# Fitting a helical minibinder to a bacterial DUF2493 protein

The site on this bacterial DUF2493 domain-containing protein posed a problem of mixed chemistry. Methionines, branched aliphatic side chains and aromatic rings lay beside acidic residues and exposed backbone, so a binder had to cover nonpolar surface while leaving the polar groups with partners or access to water.

Target sequence: MQNKIVQITKINPEESKAIEEMMKYLIKSSNRNAYKVIVAGGRDFDDYEYMSAKLNELFWLSDIFDEYPIKIISGMAKGADTLAIRYADEYELTKILFPANWKSHPRMAGILRNEDMLSIATHLVAFWDGMSHGTKHMIEIAREKRIPVWVFQYKKTNKYNCIK

Starting binder, 77 residues: MTKKEVISIQKALIVLELLPEEKYKRVKEEKKKAKTPKEYLDSIAEILKEEVEEREKKGDKSLEYLILKNFLEELEE

A model of the two together, with the target as the first chain:
Amino acid sequence: MQNKIVQITKINPEESKAIEEMMKYLIKSSNRNAYKVIVAGGRDFDDYEYMSAKLNELFWLSDIFDEYPIKIISGMAKGADTLAIRYADEYELTKILFPANWKSHPRMAGILRNEDMLSIATHLVAFWDGMSHGTKHMIEIAREKRIPVWVFQYKKTNKYNCIK
Amino acid sequence: MTKKEVISIQKALIVLELLPEEKYKRVKEEKKKAKTPKEYLDSIAEILKEEVEEREKKGDKSLEYLILKNFLEELEE
Repeated sequence: MQNKIVQITKINPEESKAIEEMMKYLIKSSNRNAYKVIVAGGRDFDDYEYMSAKLNELFWLSDIFDEYPIKIISGMAKGADTLAIRYADEYELTKILFPANWKSHPRMAGILRNEDMLSIATHLVAFWDGMSHGTKHMIEIAREKRIPVWVFQYKKTNKYNCIK
Repeated sequence: MTKKEVISIQKALIVLELLPEEKYKRVKEEKKKAKTPKEYLDSIAEILKEEVEEREKKGDKSLEYLILKNFLEELEE
């Protein structure tokens, strides 16, 4: 008596296309509810491997972000904002980008941009040296809005500057 | 954690909703226990294999079956 082992070793091109189209539909359906995560921090922050490790641990190994897709919000500034874009590109995450309008608001564009980001964000992840006023301000607004905040410190030797 | 592992975990979020409720709940329990991405993805592959085999025994040729099987194959390389 022959036991038939069904080997479906290859999905044909028509099946592959159908899988792809259904996956696009399922992704769109799940994206109605998303974690919209600001990833921000110092303009001098350049440690992509540190950022990547902390985000991977937080996003994919914890149970905090395990119900909805993650979208990365970035203000497009130098440093942490730029590395967050690199992270989103590497891991194929949807990006929500907020460029500052320096032409219209030469002094205020960064602050206005950060307020716009915080108006839609569900979470904030900050890479902070304990000293940057821009990053500190974003953390403070997020906490006032009761947006969950994670702060990952770099340049650990400046502990007295963190109080300011 | 590798890029492939992260992509697989992201894809699992979508694909695993196609599982029967009891297998979906098992995946959630296994995530709480897992200490590494590999442990989690291995548990997903095991549960997917059970479901794919059950559907094959029933002669299931549906698009859901194909999605589950394709993802299992991606996890097993």

All structures and binding outcomes described here were predicted by computation, and none was measured.

In the starting model, binder helix 1 ran from target W60 and Y91 toward target M23, L26 and I27, passing the target loop from D66 to P69. Binder helix 4 lay against target I19, M22 and their neighbours. Each mutant was compared with its parent, the best design up to that point, and all mutations were in the binder.

## Mutant 1: L13W

L13W, in helix 1, gave a predicted loss and was discarded. The leucine had rested against target D66, E67, Y68 and P69. With tryptophan, the binder could not be placed reliably on the target, so there were no new contacts to interpret. The broad indole may have been hard to accommodate beside this loop.

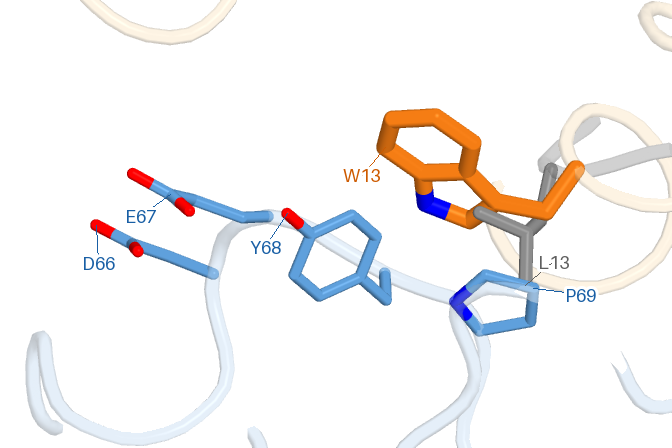
L13W beside target D66, E67, Y68 and P69, with the old side chain in gray, the new one in orange and target residues in blue. Here and below, any dashes link polar atoms that lie close in one sampled model; a bond that most other predictions lack is treated as absent in the text.

## Mutant 2: L13R

L13R left predicted binding about the same, and the parent stayed. Arginine hydrogen-bonded to the backbone of target F59 and F65 and lay against W60 and D66, replacing leucine's broader contact with the loop. Binder K31 gained a salt bridge to target D66, while binder K28 lost its hydrogen bond to that residue's backbone. The new polar interactions may simply have balanced what was given up.

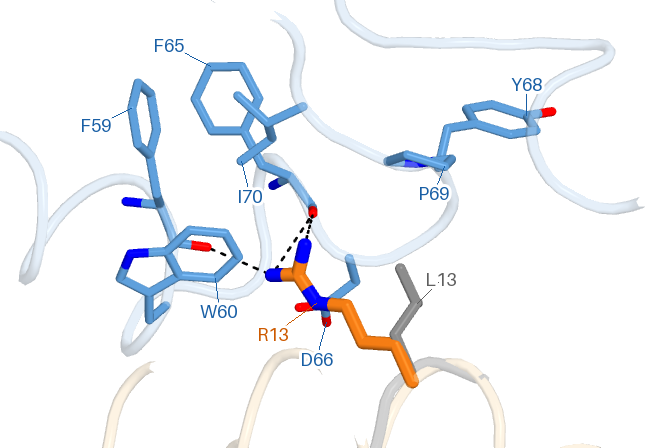
L13R among target F59, W60, F65, D66, Y68, P69 and I70.

## Mutant 3: E73L

E73L, in helix 4, produced a predicted gain and became the parent. The glutamate had only grazed target I11, whereas leucine settled against target I8. Binder K69 also formed hydrogen bonds to target T9, including its backbone, although binder L13 lost contact with target Y68 and P69. A nonpolar side chain probably suited this isoleucine-bearing stretch better than a carboxylate, which is costly to withdraw from water.

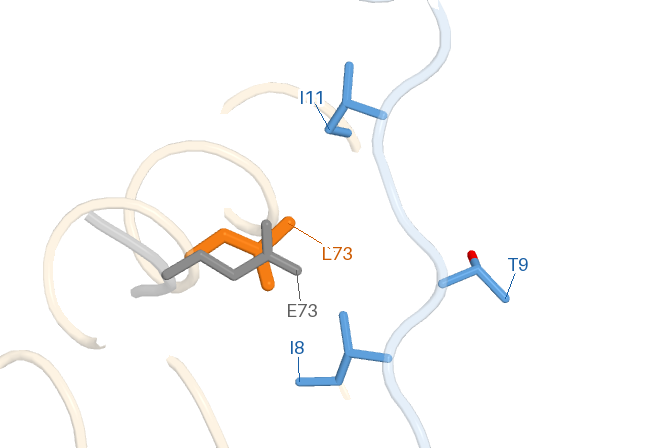
E73L near target I8, T9 and I11.

## Mutant 4: L13W

On the E73L parent, L13W led to a predicted loss and was dropped. Tryptophan touched target D66 and E67, just as leucine did in this parent, and binder E56 picked up a contact with target I8. The larger ring thus found no new partner, but the contacts did not explain the loss.

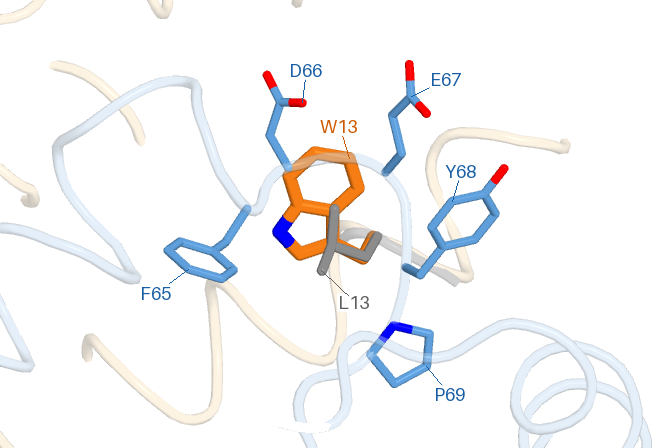
L13W with target F65, D66, E67, Y68 and P69.

## Mutant 5: L13Y

With L13Y the prediction was essentially unchanged, so leucine was retained. Tyrosine hydrogen-bonded to the backbone of target D66 and lay along E67, Y68 and P69, reaching more of the loop than the parent's leucine. Binder K3 gained a salt bridge to target E90, and binder Q10 and K31 bonded to the backbone of target I70 and D66, respectively.

Against this, binder M1 left target N56 and L61, and binder I9 left target W60. The changes suggested a shift of helix 1 that traded contacts without net benefit.

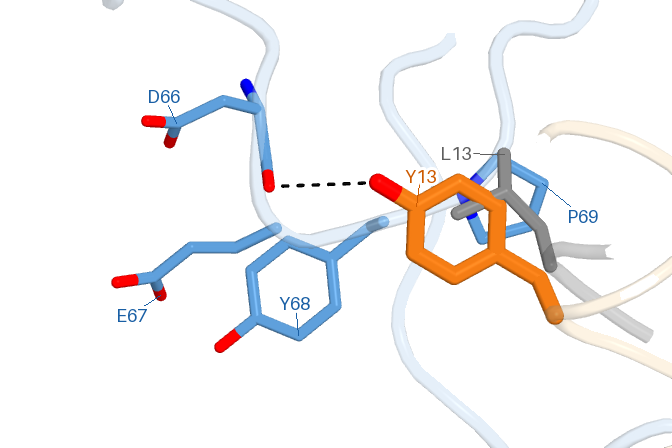
L13Y alongside target D66, E67, Y68 and P69.

## Mutant 6: L63P

A predicted gain followed from L63P, in helix 4, and it was carried forward with E73L. Leucine had touched target A18, I19 and M22, while proline touched only M22. Elsewhere, binder K3 formed a salt bridge to target E90, binder Q10 bonded to the backbone of target I70, and binder L13 regained target Y68. Binder M1 lost target N56 and L61, and binder I9 lost target W60.

Proline is compact and restricts the backbone, which may have seated the binder more favorably. Much the same distant exchange had accompanied L13Y without a gain, so it was unlikely to be the whole explanation.

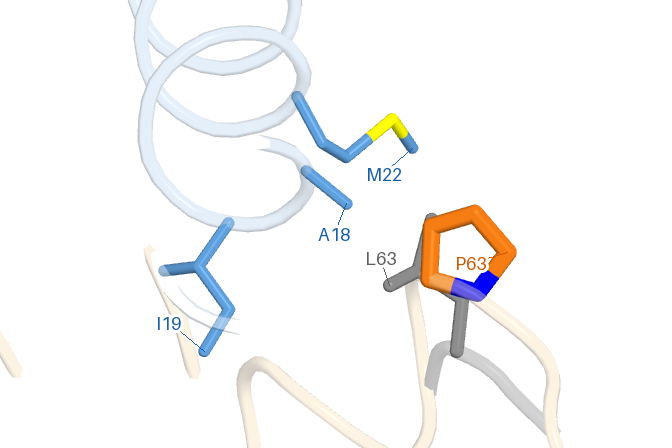
L63P facing target A18, I19 and M22.

## Mutant 7: L13W

Added to the parent carrying E73L and L63P, L13W caused a large predicted loss and was rejected. Leucine had lain against target E67, Y68 and P69, but the mutant yielded no trustworthy arrangement of the complex. A poor fit of the indole remained plausible, though no particular clash could be identified.

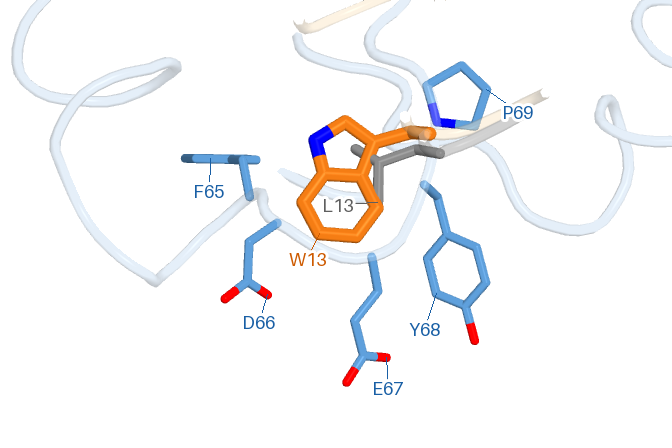
L13W and the target stretch from F65 to P69.

## Mutant 8: I67V

I67V, in helix 4, brought a predicted gain and joined the parent. Valine touched target I19, M22 and M23, exactly as isoleucine had in this parent, so the contacts alone did not account for the result. Both residues are nonpolar and beta-branched, and being shorter by one carbon may have let valine fit this patch more easily.

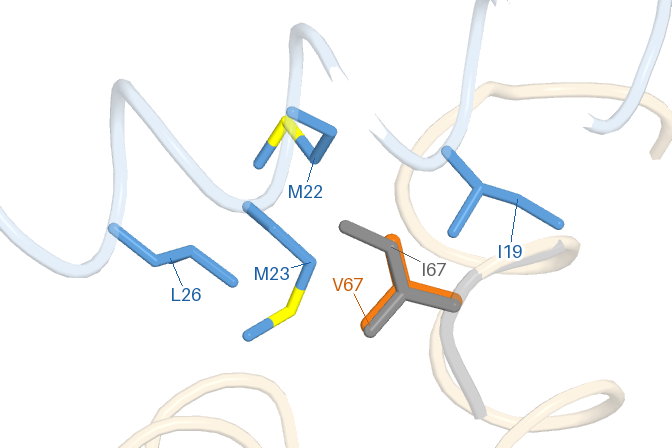
I67V with target I19, M22, M23 and L26.

## Mutant 9: Q10N

Shortening a helix 1 amide through Q10N resulted in a predicted loss, and glutamine stayed. Asparagine preserved the hydrogen bond to the backbone of target I70 and the contacts with W60 and L93, but no longer packed against I70. Binder K31 also lost the hydrogen bond it made in the parent to the backbone of target D66. Glutamine's extra methylene probably allowed it to fill the space as well as bond.

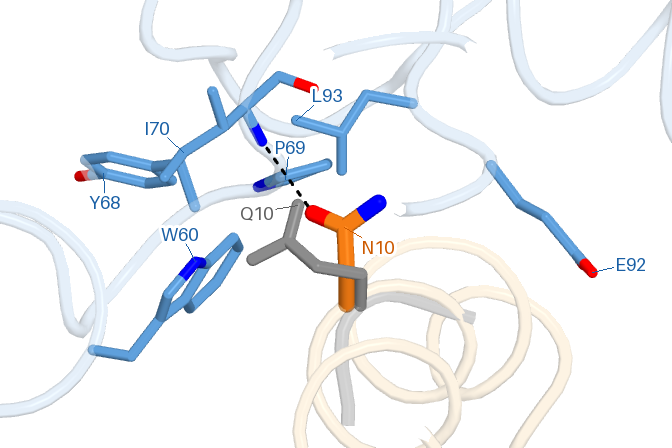
Q10N surrounded by target W60, Y68, P69, I70, E92 and L93.

## Mutant 10: L13W

In the parent that now included I67V, L13W registered a predicted loss and was not kept. Tryptophan retained leucine's contacts with target E67, Y68 and P69, while binder K31 lost its hydrogen bond to the backbone of target D66. Since arginine and tyrosine had been tolerated in earlier parents, the recurring difficulty was more likely the wide, rigid indole than length or aromatic character alone.

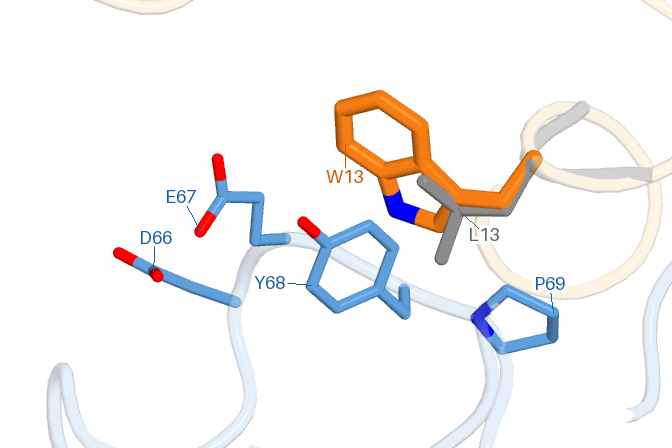
L13W next to target D66, E67, Y68 and P69.

## Mutant 11: K31R

K31R, in helix 2, came out as a predicted loss, leaving the parent in place. Lysine had leaned on target D66 and hydrogen-bonded to its backbone. Arginine still touched D66 but formed a salt bridge instead, and binder L73 lost the contact it had by then made with target I11. The backbone bond may have positioned the binder better than the charge pair did.

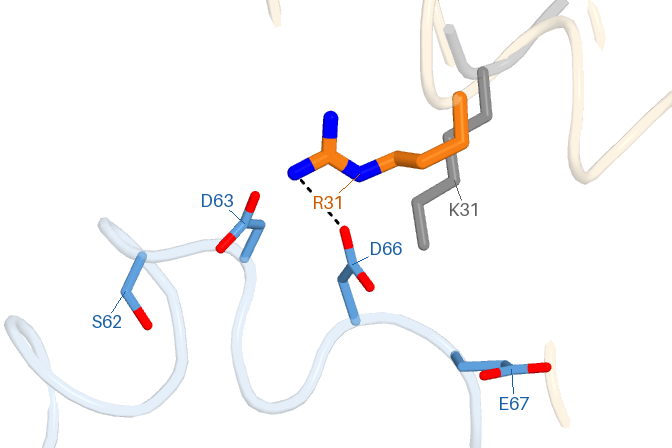
K31R near target S62, D63, D66 and E67.

## Mutant 12: P63L

Restoring the original helix 4 residue with P63L gave a large predicted loss, so proline remained. Leucine kept target M22 and added A18. However, the salt bridge from binder K3 to target E90 disappeared, as did the contacts of binder E64 with target M22 and binder V67 with target M23. Together with L63P, this suggested that proline helped the surrounding interface settle, despite touching less of the target itself.

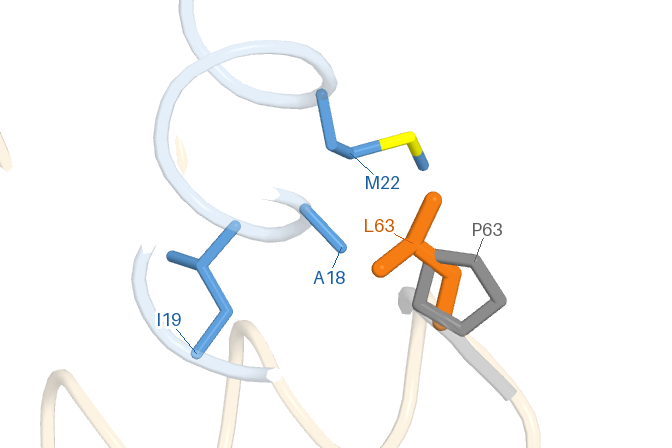
P63L opposite target A18, I19 and M22.

## Mutant 13: K35E

The charge reversal K35E made no appreciable predicted difference and was not adopted. Neither lysine nor glutamate held a stable contact with the target from this binder loop, which probably explained the indifference to charge.

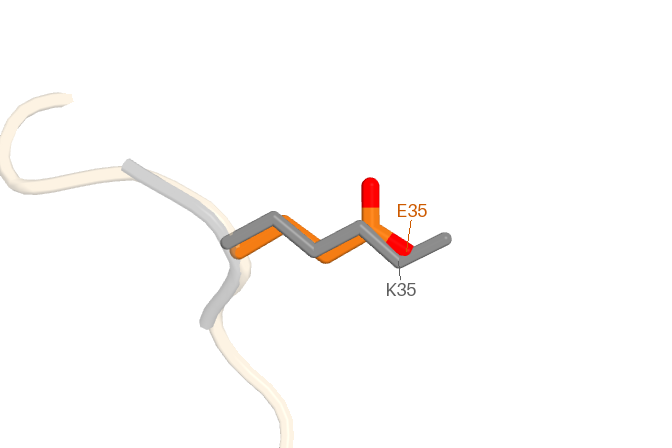
K35E, with no target residue near enough to be drawn.

## Mutant 14: L18V

Predicted binding held level with L18V, in helix 1, and the parent was kept. Leucine and valine both rested on target L26, so the smaller nonpolar side chain apparently sufficed for this contact.

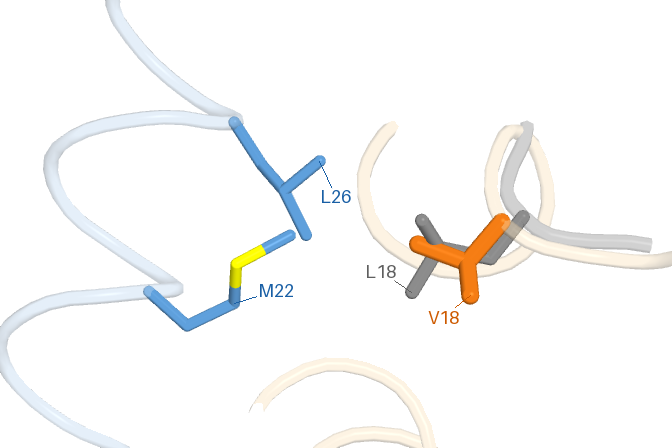
L18V beside target M22 and L26.

## Mutant 15: V15E

For V15E, in helix 1, the result was a large predicted loss, and valine was retained. Glutamate still touched target M23, but neighbouring binder I14 lost target I27. Placing a carboxylate against methionine, with no compensating charge partner, probably carried a desolvation cost and disturbed the adjacent packing.

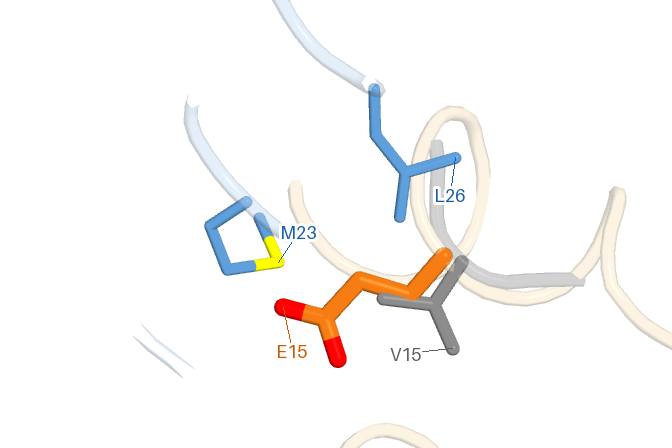
V15E with target M23 and L26.

## The design with L63P, I67V and E73L

The best design combined L63P, I67V and E73L. It showed a large predicted gain over the start, and its interface was modelled with confidence.

Final sequence: MTKKEVISIQKALIVLELLPEEKYKRVKEEKKKAKTPKEYLDSIAEILKEEVEEREKKGDKSPEYLVLKNFLLELEE

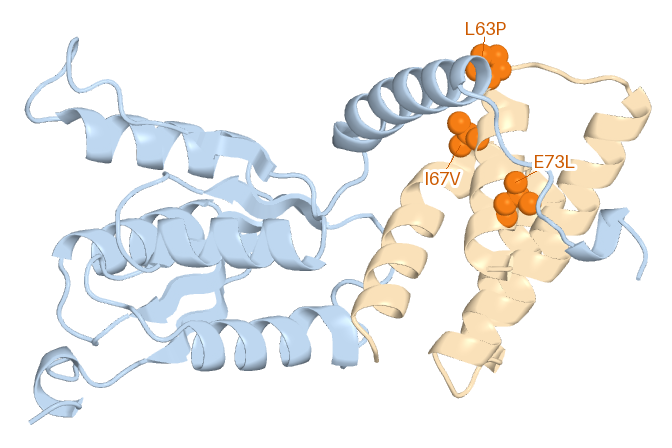
The whole final complex, with the target in pale blue, the binder in pale orange and the side chains changed by L63P, I67V and E73L as orange spheres.

## What the predictions favored

Helices 1 and 4 carried the modelled interface. On helix 4, the predictions favored compact nonpolar residues facing the target helix, with binder P63 on target M22 and binder V67 on target I19, M22 and M23. They also preferred leucine to glutamate at binder position 73, near target I8 and I11. On helix 1, binder I14, V15 and L18 covered the nonpolar patch of target M23, L26 and I27, while binder V6 and I7, which were never varied, lay against target Y91.

At the polar positions, the predictions favored binder Q10, long enough both to pack against target I70 and to bond to its backbone, and binder K31, bonded to the backbone of target D66. Binder K3 paired with target E90, though its contribution was not tested directly. Leucine sufficed at binder position 13, where arginine and tyrosine offered no advantage.

The binder substitutions to avoid, by these predictions, were tryptophan at 13, glutamate at 15, a return to leucine at 63, and the seemingly conservative asparagine at 10 and arginine at 31.